Biochemist: The target is a tRNA-binding domain-containing protein from Candidatus Doudnabacteria: MKFYIKWLKGFAGWTQPLPSGKGGDLRGRSSQNSALAPVMGDFPNVFVGEVLRVDKHPNADRLRLVAVSLGDRLVEPIVCGAFNFDVGDLVVLALPGAQIVRNIHTAEHEPFVLKKATIRGIESQGMICAAFELGAGSLTDKPEIVVVTKPVSPGAQFSSKMLE

The starting binder is a nanobody, numbered sequentially along its chain: QVQLQESGGGLEQPGGSLRLSCATSGVTVSTYLTGWYRQAPGKQRELVATFGRGGVRYYADFVEGRFTISRDNAKNTVYLQMNGLRPEDTAVYYCHAKRRDDDTGERLDYWGQGTQVTVSS

Co-folded model of the target and the binder:
């Protein structure tokens, strides 16, 4: 609980009501199986990237293929269904192995470890993150990703301060 | 006032070379994603090359290793070295610079007026 709450507290918009103190082994649960800040660190394998190219997905009209620079390397293709960004924007790119805080695609919104995924015949080399997936903001009706407007260099490891 | 001014276009023979320059003023060019686009008559404007803020370069497939984008921060200038020119490279070439404003998030998107490149057939 302490480490998990501290980690989640670094994400804007994470709101999980705690029990009112009724019926509860709250202290025991808060100290067990919770994510711990010393265990998780900031956001391993999650970086700010610069969008260098956006192309239409050959097999899907609602998907795009994205090339993202991490300053010292180029990551492509990345399949993305959001359209609220374009070439020149800074985005939050999770690479395989990253821990995603909330699964946007399931009812439970469980955390998961990102793996490469084949989407309509194209293997995506990472995921451009929505705010919800970083533990910030609320689930939205349409796909939207985080655009970083602060002057962050491509390749910097993501931290929640970049959203404030 | 932000200005992007292209130069270095002209007439060339197949296999020849040109160096395009894009002098920028009113901005610090290294804080922008910069690039070159081209538009042939009757066609849509298409990306040729991009120079990332971190220095990674990206090229359209049709470039096939013939062009090199570069940036000189001290001169506030972006270049496109064009080698192995072909008749199908004939187009107006446009310099482009874009980013988001740090404070407002507004898109800042600037284009030059273009420079003509003509490769004889």
């Amino acid at each position: 609980m302490k480490f998990y709450i501290k980690w989640l507290k670094g994400f804007a918009g994470w709101t999980q009501p705690l029990p009112s103190g009724k019926g509860g082994d709250l202290r025991g649960r808060s100290s067990q199986n919770s994510a711990l800040a010393p265990v998780m660190g900031d956001f391993p394998n999650v970086f700010v990237g610069e969008v260098l190219r956006v192309d239409k997905h050959p097999n899907a009209d609602r998907l795009r293929l994205v090339a993202v620079s991490l300053g010292d390397r180029l990551v492509e293709p990345i399949v993305c269904g959001a359209f609220n960004f374009d070439v020149g924007d800074l985005v939050v790119l999770a690479l395989p192995g990253a821990q995603i805080v909330r699964n946007i695609h399931t009812a439970e919104h469980e955390p998961f470890v990102l793996k490469k995924a084949t989407i309509r015949g194209i293997e995506s080399q990472g995921m451009i993150c929505a705010a919800f997936e970083l533990g910030a903001g609320s689930l939205t009706d349409k796909p939207e990703i985080v655009v970083v407007t602060k002057p962050v260099s491509p390749g910097a490891q993501f931290s929640s301060k970049m959203l404030e | 006032q932000v200005q992007l001014q292209e130069s270095g276009g002209g007439l060339e023979q197949p296999g020849g070379s040109l160096r395009l320059s894009c002098a920028t003023s009113g901005v610090t060019v290294s804080t922008y994603l910069t690039g070159w686009y081209r538009q042939a008559p009757g066609k849509q404007r298409e990306l040729v090359a991009t120079f990332g803020r971190g220095g990674v370069r990206y090229y359209a497939d049709f470039v096939e290793g013939r062009f090199t984008i570069s940036r000189d921060n001290a001169k506030n200038t972006v270049y496109l070295q064009m080698n192995g020119l072909r008749p199908e490279d004939t187009a107006v070439y446009y310099c482009h610079a874009k980013r988001r404003d740090d404070d407002t998030g507004e898109r800042l998107d600037y284009w030059g007026q273009g420079t003509q490149v003509t490769v004889s057939s």

Where does it sit?

Structural biologist: Its CDR2 lies over target Glu50, Leu52 and Leu74, CDR1 meets Glu50, Val87 and Gly88, and CDR3 reaches Val87, Asp89 and Val147. The structures are computed, so every effect on binding is a prediction, not a measurement.

Biochemist: Take Gly52Glu + Arg107Asn. Binder Gly52 grazes target Glu50 and Leu52, while Arg107 forms a salt bridge with Asp89.

Structural biologist: The mutant ranks far worse than the start and has no reliable placement. It may suffer from putting an acid beside target Glu50, losing the salt bridge, or both.

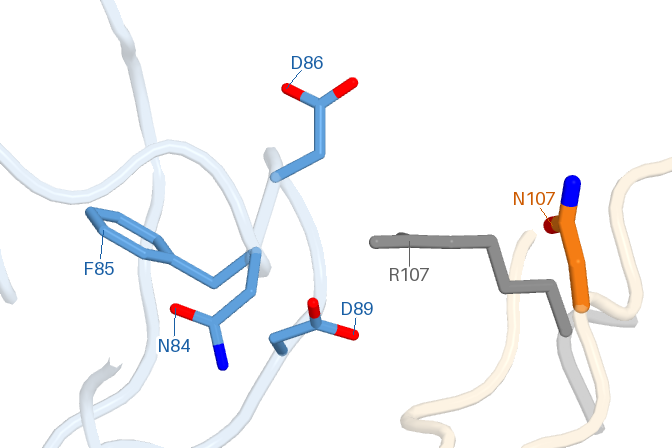
Arg107Asn overlaid on the earlier pose near target Asp86 and Asp89, with the old side chain gray, the new orange and target residues blue. Throughout, dashed lines are the polar contacts of just the one model drawn; the text goes by what most predictions agree on, which may be fewer bonds.

Biochemist: What about Leu33Ile in CDR1? The leucine rests against target Glu50, Val87 and Gly88.

Structural biologist: Predicted affinity decreases. Isoleucine keeps those partners and adds Leu52, and polar contacts appear elsewhere, though binder Arg53 leaves target Leu90. The contacts don't readily explain the drop.

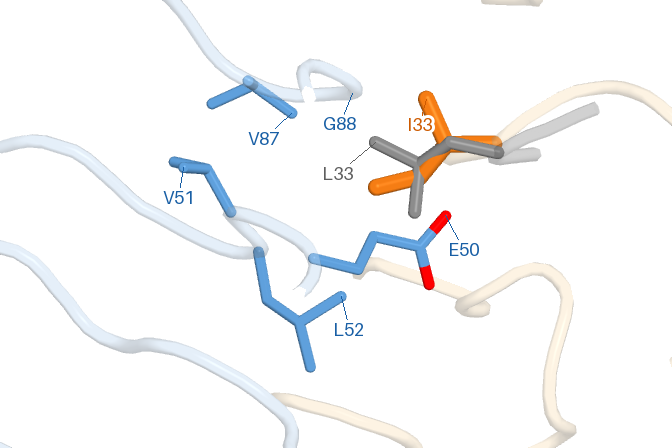
Leu33Ile beside target Glu50, Leu52, Val87 and Gly88.

Biochemist: And Arg53Glu + Tyr59Glu in CDR2? Binder Arg53 pairs with target Glu50, leans on Leu90 and hydrogen-bonds to the Gly88 backbone. Tyr59 has no lasting partner.

Structural biologist: That scores far below the start, with no dependable pose. Repulsion from target Glu50 is plausible, but the charge reversal isn't isolated.

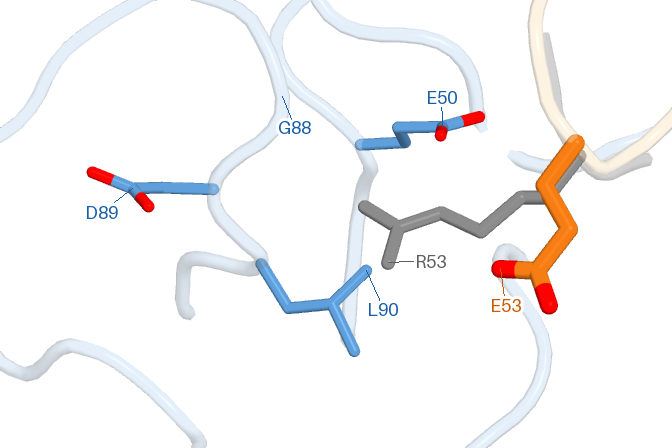
Arg53Glu beside target Glu50, Gly88 and Leu90.

Biochemist: How does Thr50Leu + Gly52Lys fare? Binder Thr50 sits against target Leu52, which Gly52 only brushes.

Structural biologist: Predicted affinity decreases sharply, and the binding mode is uncertain. Either larger side chain could crowd this part of CDR2.

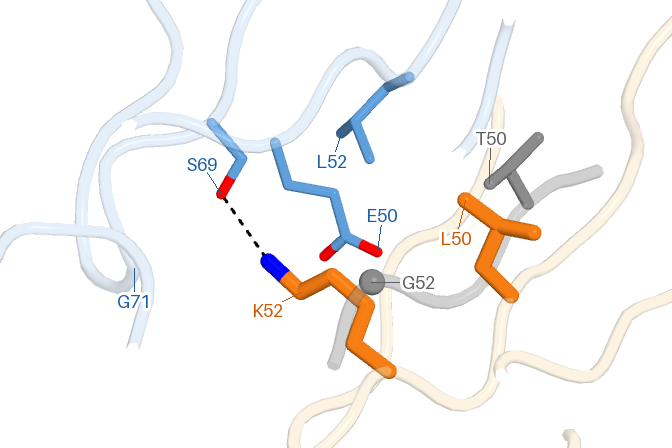
Thr50Leu + Gly52Lys near target Glu50, Leu52 and Ser69.

Biochemist: Consider Gly52Ser + Tyr58Arg. Alongside that glycine's light contacts, binder Tyr58 touches target Leu52, Arg53 and Leu74 and hydrogen-bonds to Glu76.

Structural biologist: It ranks far worse, without a convincing pose. Lost aromatic packing, repulsion from target Arg53 or replacing the glycine could each contribute.

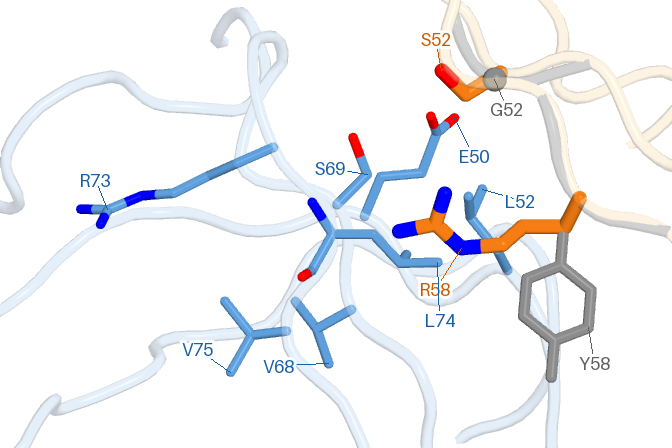
Gly52Ser + Tyr58Arg overlaid on the earlier pose near target Glu50, Leu52 and Leu74.

Biochemist: What of Tyr58Trp + Lys98Ser? That replaces the same tyrosine and a CDR3 lysine that lies against target Val87, hydrogen-bonding to its backbone.

Structural biologist: It scores above the start and becomes the working design. Trp58 keeps only target Leu52 and Arg53, and Ser98 preserves the hydrogen bond. Binder Leu33 now reaches target Leu52, while Thr50 and Arg107 bond to the Leu52 and Val87 backbones, respectively. Either mutation may help the loops settle.

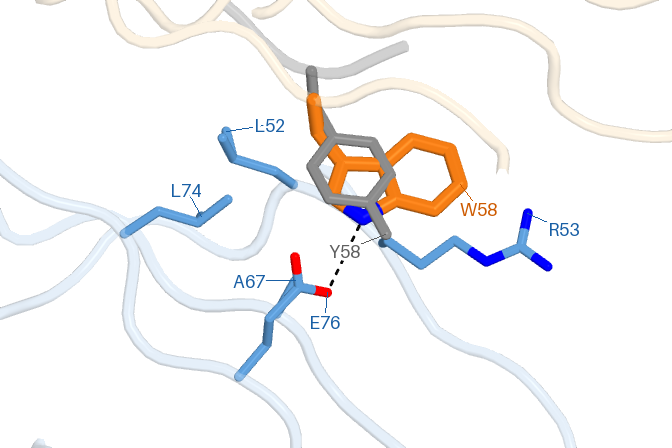
Tyr58Trp among target Leu52, Arg53, Leu74 and Glu76.

Biochemist: And Val56Tyr + Asp102Ser? In CDR2, Val56 now contacts target Leu52, Ser69, Gly71, Asp72 and Leu74. CDR3's Asp102 has no regular partner.

Structural biologist: Predicted affinity increases, so both carry forward. Tyr56 trades target Ser69 for Arg73, Ser102 skims Thr149, and binder Thr50 and Trp58 lose interactions with Leu52. The ring's reach or removal of a negative charge might be responsible.

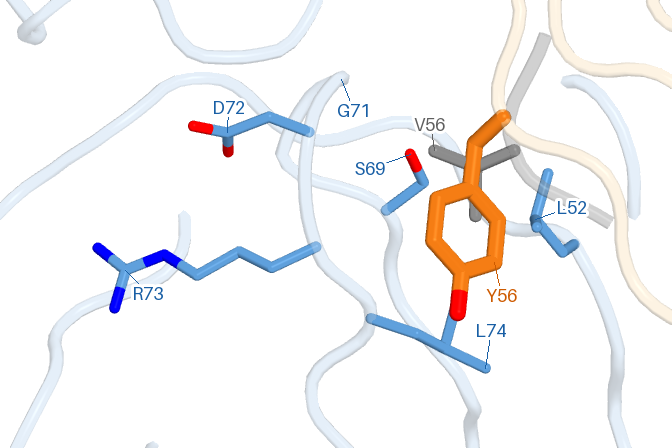
Val56Tyr beside target Leu52, Asp72, Arg73 and Leu74.

Biochemist: What does Tyr56Asp do? That ring covers target Leu52 and the loop from Gly71 to Leu74.

Structural biologist: The ranking is essentially unchanged, and Tyr56 stays. Aspartate hydrogen-bonds to target Ser69, while binder Thr50 and Trp58 recover their Leu52 interactions, perhaps offsetting the lost packing.

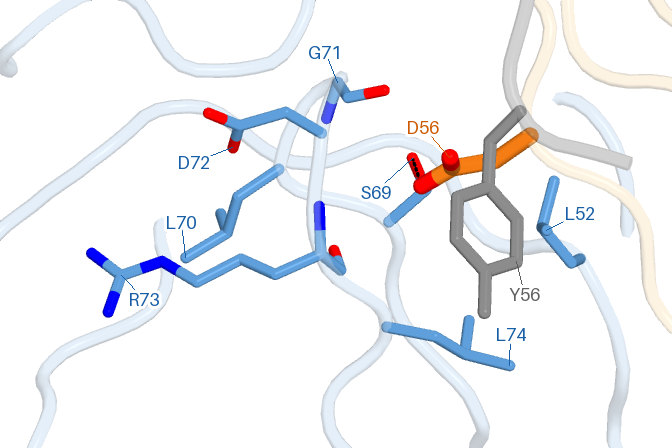
Tyr56Asp near target Leu52, Ser69 and Leu74.

Biochemist: How about Ser98Gly + Ser102Met? Binder Ser98 bonds to the backbone of target Val87, and Ser102 just reaches Thr149.

Structural biologist: This ranks worse than the working design. Met102 finds target Pro151, but Gly98 loses the bond and merely brushes Gly88. The missing hydroxyl is a possible cause.

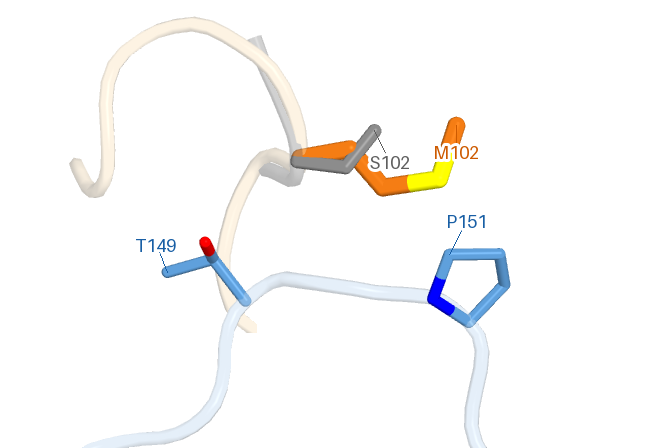
Ser102Met near target Thr149 and Pro151.

Biochemist: And Thr50Ala? This CDR2 threonine now makes only glancing contact with target Leu52.

Structural biologist: It ranks better and joins the working design. Alanine shows no consistent target contact here, so contacts don't explain the gain. A smaller side chain may simply fit more easily.

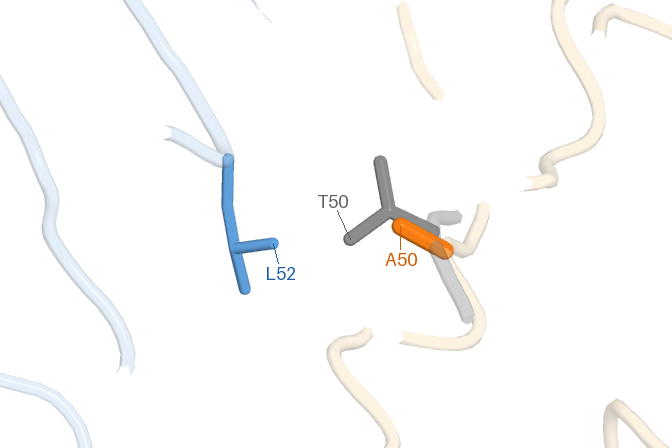
Thr50Ala beside target Leu52.

Biochemist: Take Gly52Asn + Arg53Gln. Binder Gly52 grazes target Glu50, while Arg53 holds Glu50, Gly88 and Leu90.

Structural biologist: Predicted affinity decreases greatly. Asn52 hydrogen-bonds to target Glu50 and Ser69, but Gln53 hardly reaches Glu50, and Tyr56 loses some packing. The new bonds probably cannot replace the arginine's network, though losing glycine may also hurt.

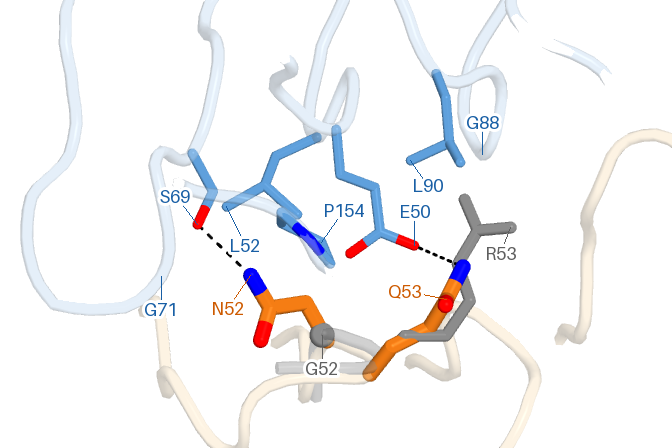
Gly52Asn + Arg53Gln near target Glu50, Ser69, Gly88 and Leu90.

Biochemist: What about Leu33Ser + Tyr56His? Binder Leu33 touches target Glu50, Leu52, Val87 and Gly88, and Tyr56 spans Leu52, Ser69 and Gly71 through Leu74.

Structural biologist: The mutant scores below the working design. Ser33 hydrogen-bonds to target Glu50 but gives up Leu52 and Val87, while His56 loses Gly71 and Asp72. Since position 56 tolerates aspartate, I suspect the shortening at 33.

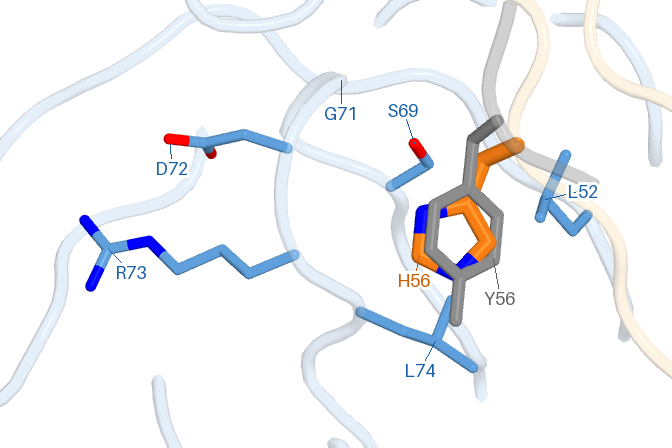
Tyr56His beside target Leu52, Ser69, Arg73 and Leu74.

Biochemist: And Asp101Tyr + Gly105Thr? Both CDR3 residues lightly touch target Thr149.

Structural biologist: It ranks worse. Tyr101 still only skims Thr149, Thr105 has no stable partner, and Arg100 gains packing against target Asp89. The contacts offer no clear reason.

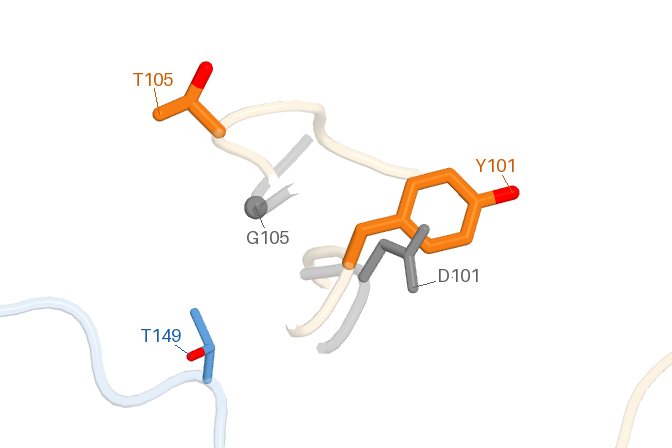
Asp101Tyr + Gly105Thr near target Thr149.

Biochemist: Consider Tyr56Ile + Arg107Asn. The tyrosine covers target Leu52 and the nearby loop, while binder Arg107 now engages Asp86, the Val87 backbone and Asp89.

Structural biologist: That scores far below the working design and cannot be placed reliably. Both mutants containing Arg107Asn fare badly, which implicates the arginine without isolating it.

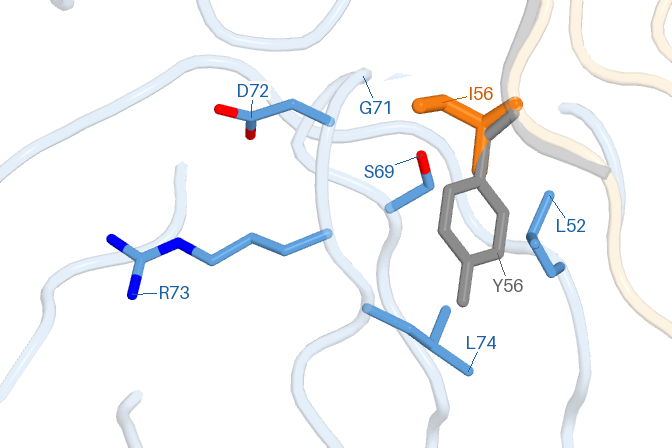
Tyr56Ile overlaid on the earlier pose near target Leu52, Ser69 and Leu74.

Biochemist: What does Arg100His do? This CDR3 arginine makes a salt bridge with target Asp89 and rests on Val147.

Structural biologist: Predicted affinity decreases. Histidine hydrogen-bonds to Asp89 and touches Val147 and Thr149, but being mostly neutral, it likely substitutes poorly for the charge pair.

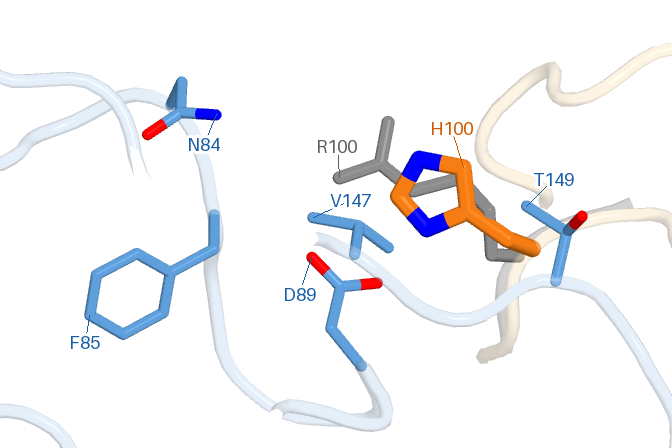
Arg100His beside target Asp89, Val147 and Thr149.

Biochemist: And Tyr32Phe + Leu33Arg in CDR1? Tyr32 has no persistent contact, while Leu33 meets target Glu50, Leu52, Val87 and Gly88.

Structural biologist: Predicted affinity increases, and both are kept. Phe32 grazes target Glu50. Arg33 retains packing with Glu50, Val87 and Gly88 and hydrogen-bonds to the Leu52 backbone. Its long stem and polar tip may suit this spot, although Phe32 could contribute.

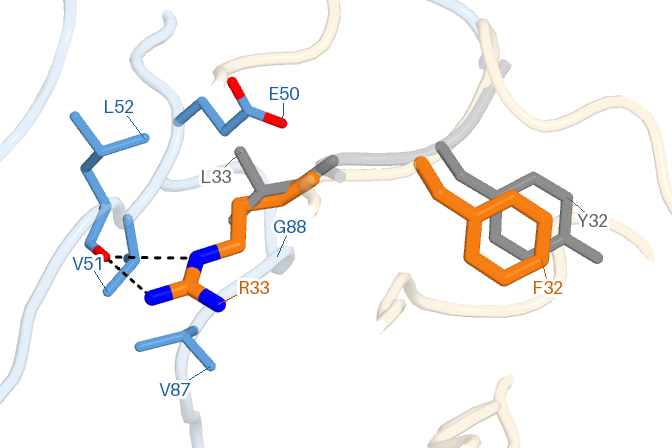
Tyr32Phe + Leu33Arg near target Glu50, Leu52, Val87 and Gly88.

Biochemist: Which design is best overall?

Structural biologist: Tyr32Phe + Leu33Arg + Thr50Ala + Val56Tyr + Tyr58Trp + Lys98Ser + Asp102Ser ranks far better than the start, with a confidently predicted interface: QVQLQESGGGLEQPGGSLRLSCATSGVTVSTFRTGWYRQAPGKQRELVAAFGRGGYRWYADFVEGRFTISRDNAKNTVYLQMNGLRPEDTAVYYCHASRRDSDTGERLDYWGQGTQVTVSS

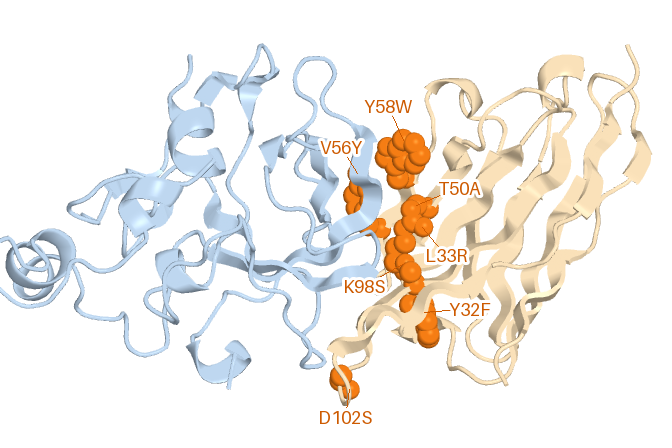
The final complex, with the target pale blue, the binder pale orange and side chains differing from the start as orange spheres.

Biochemist: So what does this target want from a binder?

Structural biologist: The predictions favor arginines facing its acids: binder Arg53 at target Glu50, and Arg100 and Arg107 at Asp89. They also favor hydrogen bonds to the target backbone, from a long Arg33 to Leu52 and a small Ser98 to Val87. Around target Leu52 and Arg53, the preferred binder has a small Ala50, Gly52 and an aromatic Trp58, while position 56 accepts either tyrosine's packing or aspartate's hydrogen bond.

Avoid replacing the arginines that form salt bridges, putting isoleucine or serine at binder position 33, removing the hydrogen-bond donor at 98, or enlarging 50 and 52. Most of those cautions come from paired mutations, so individual blame remains uncertain.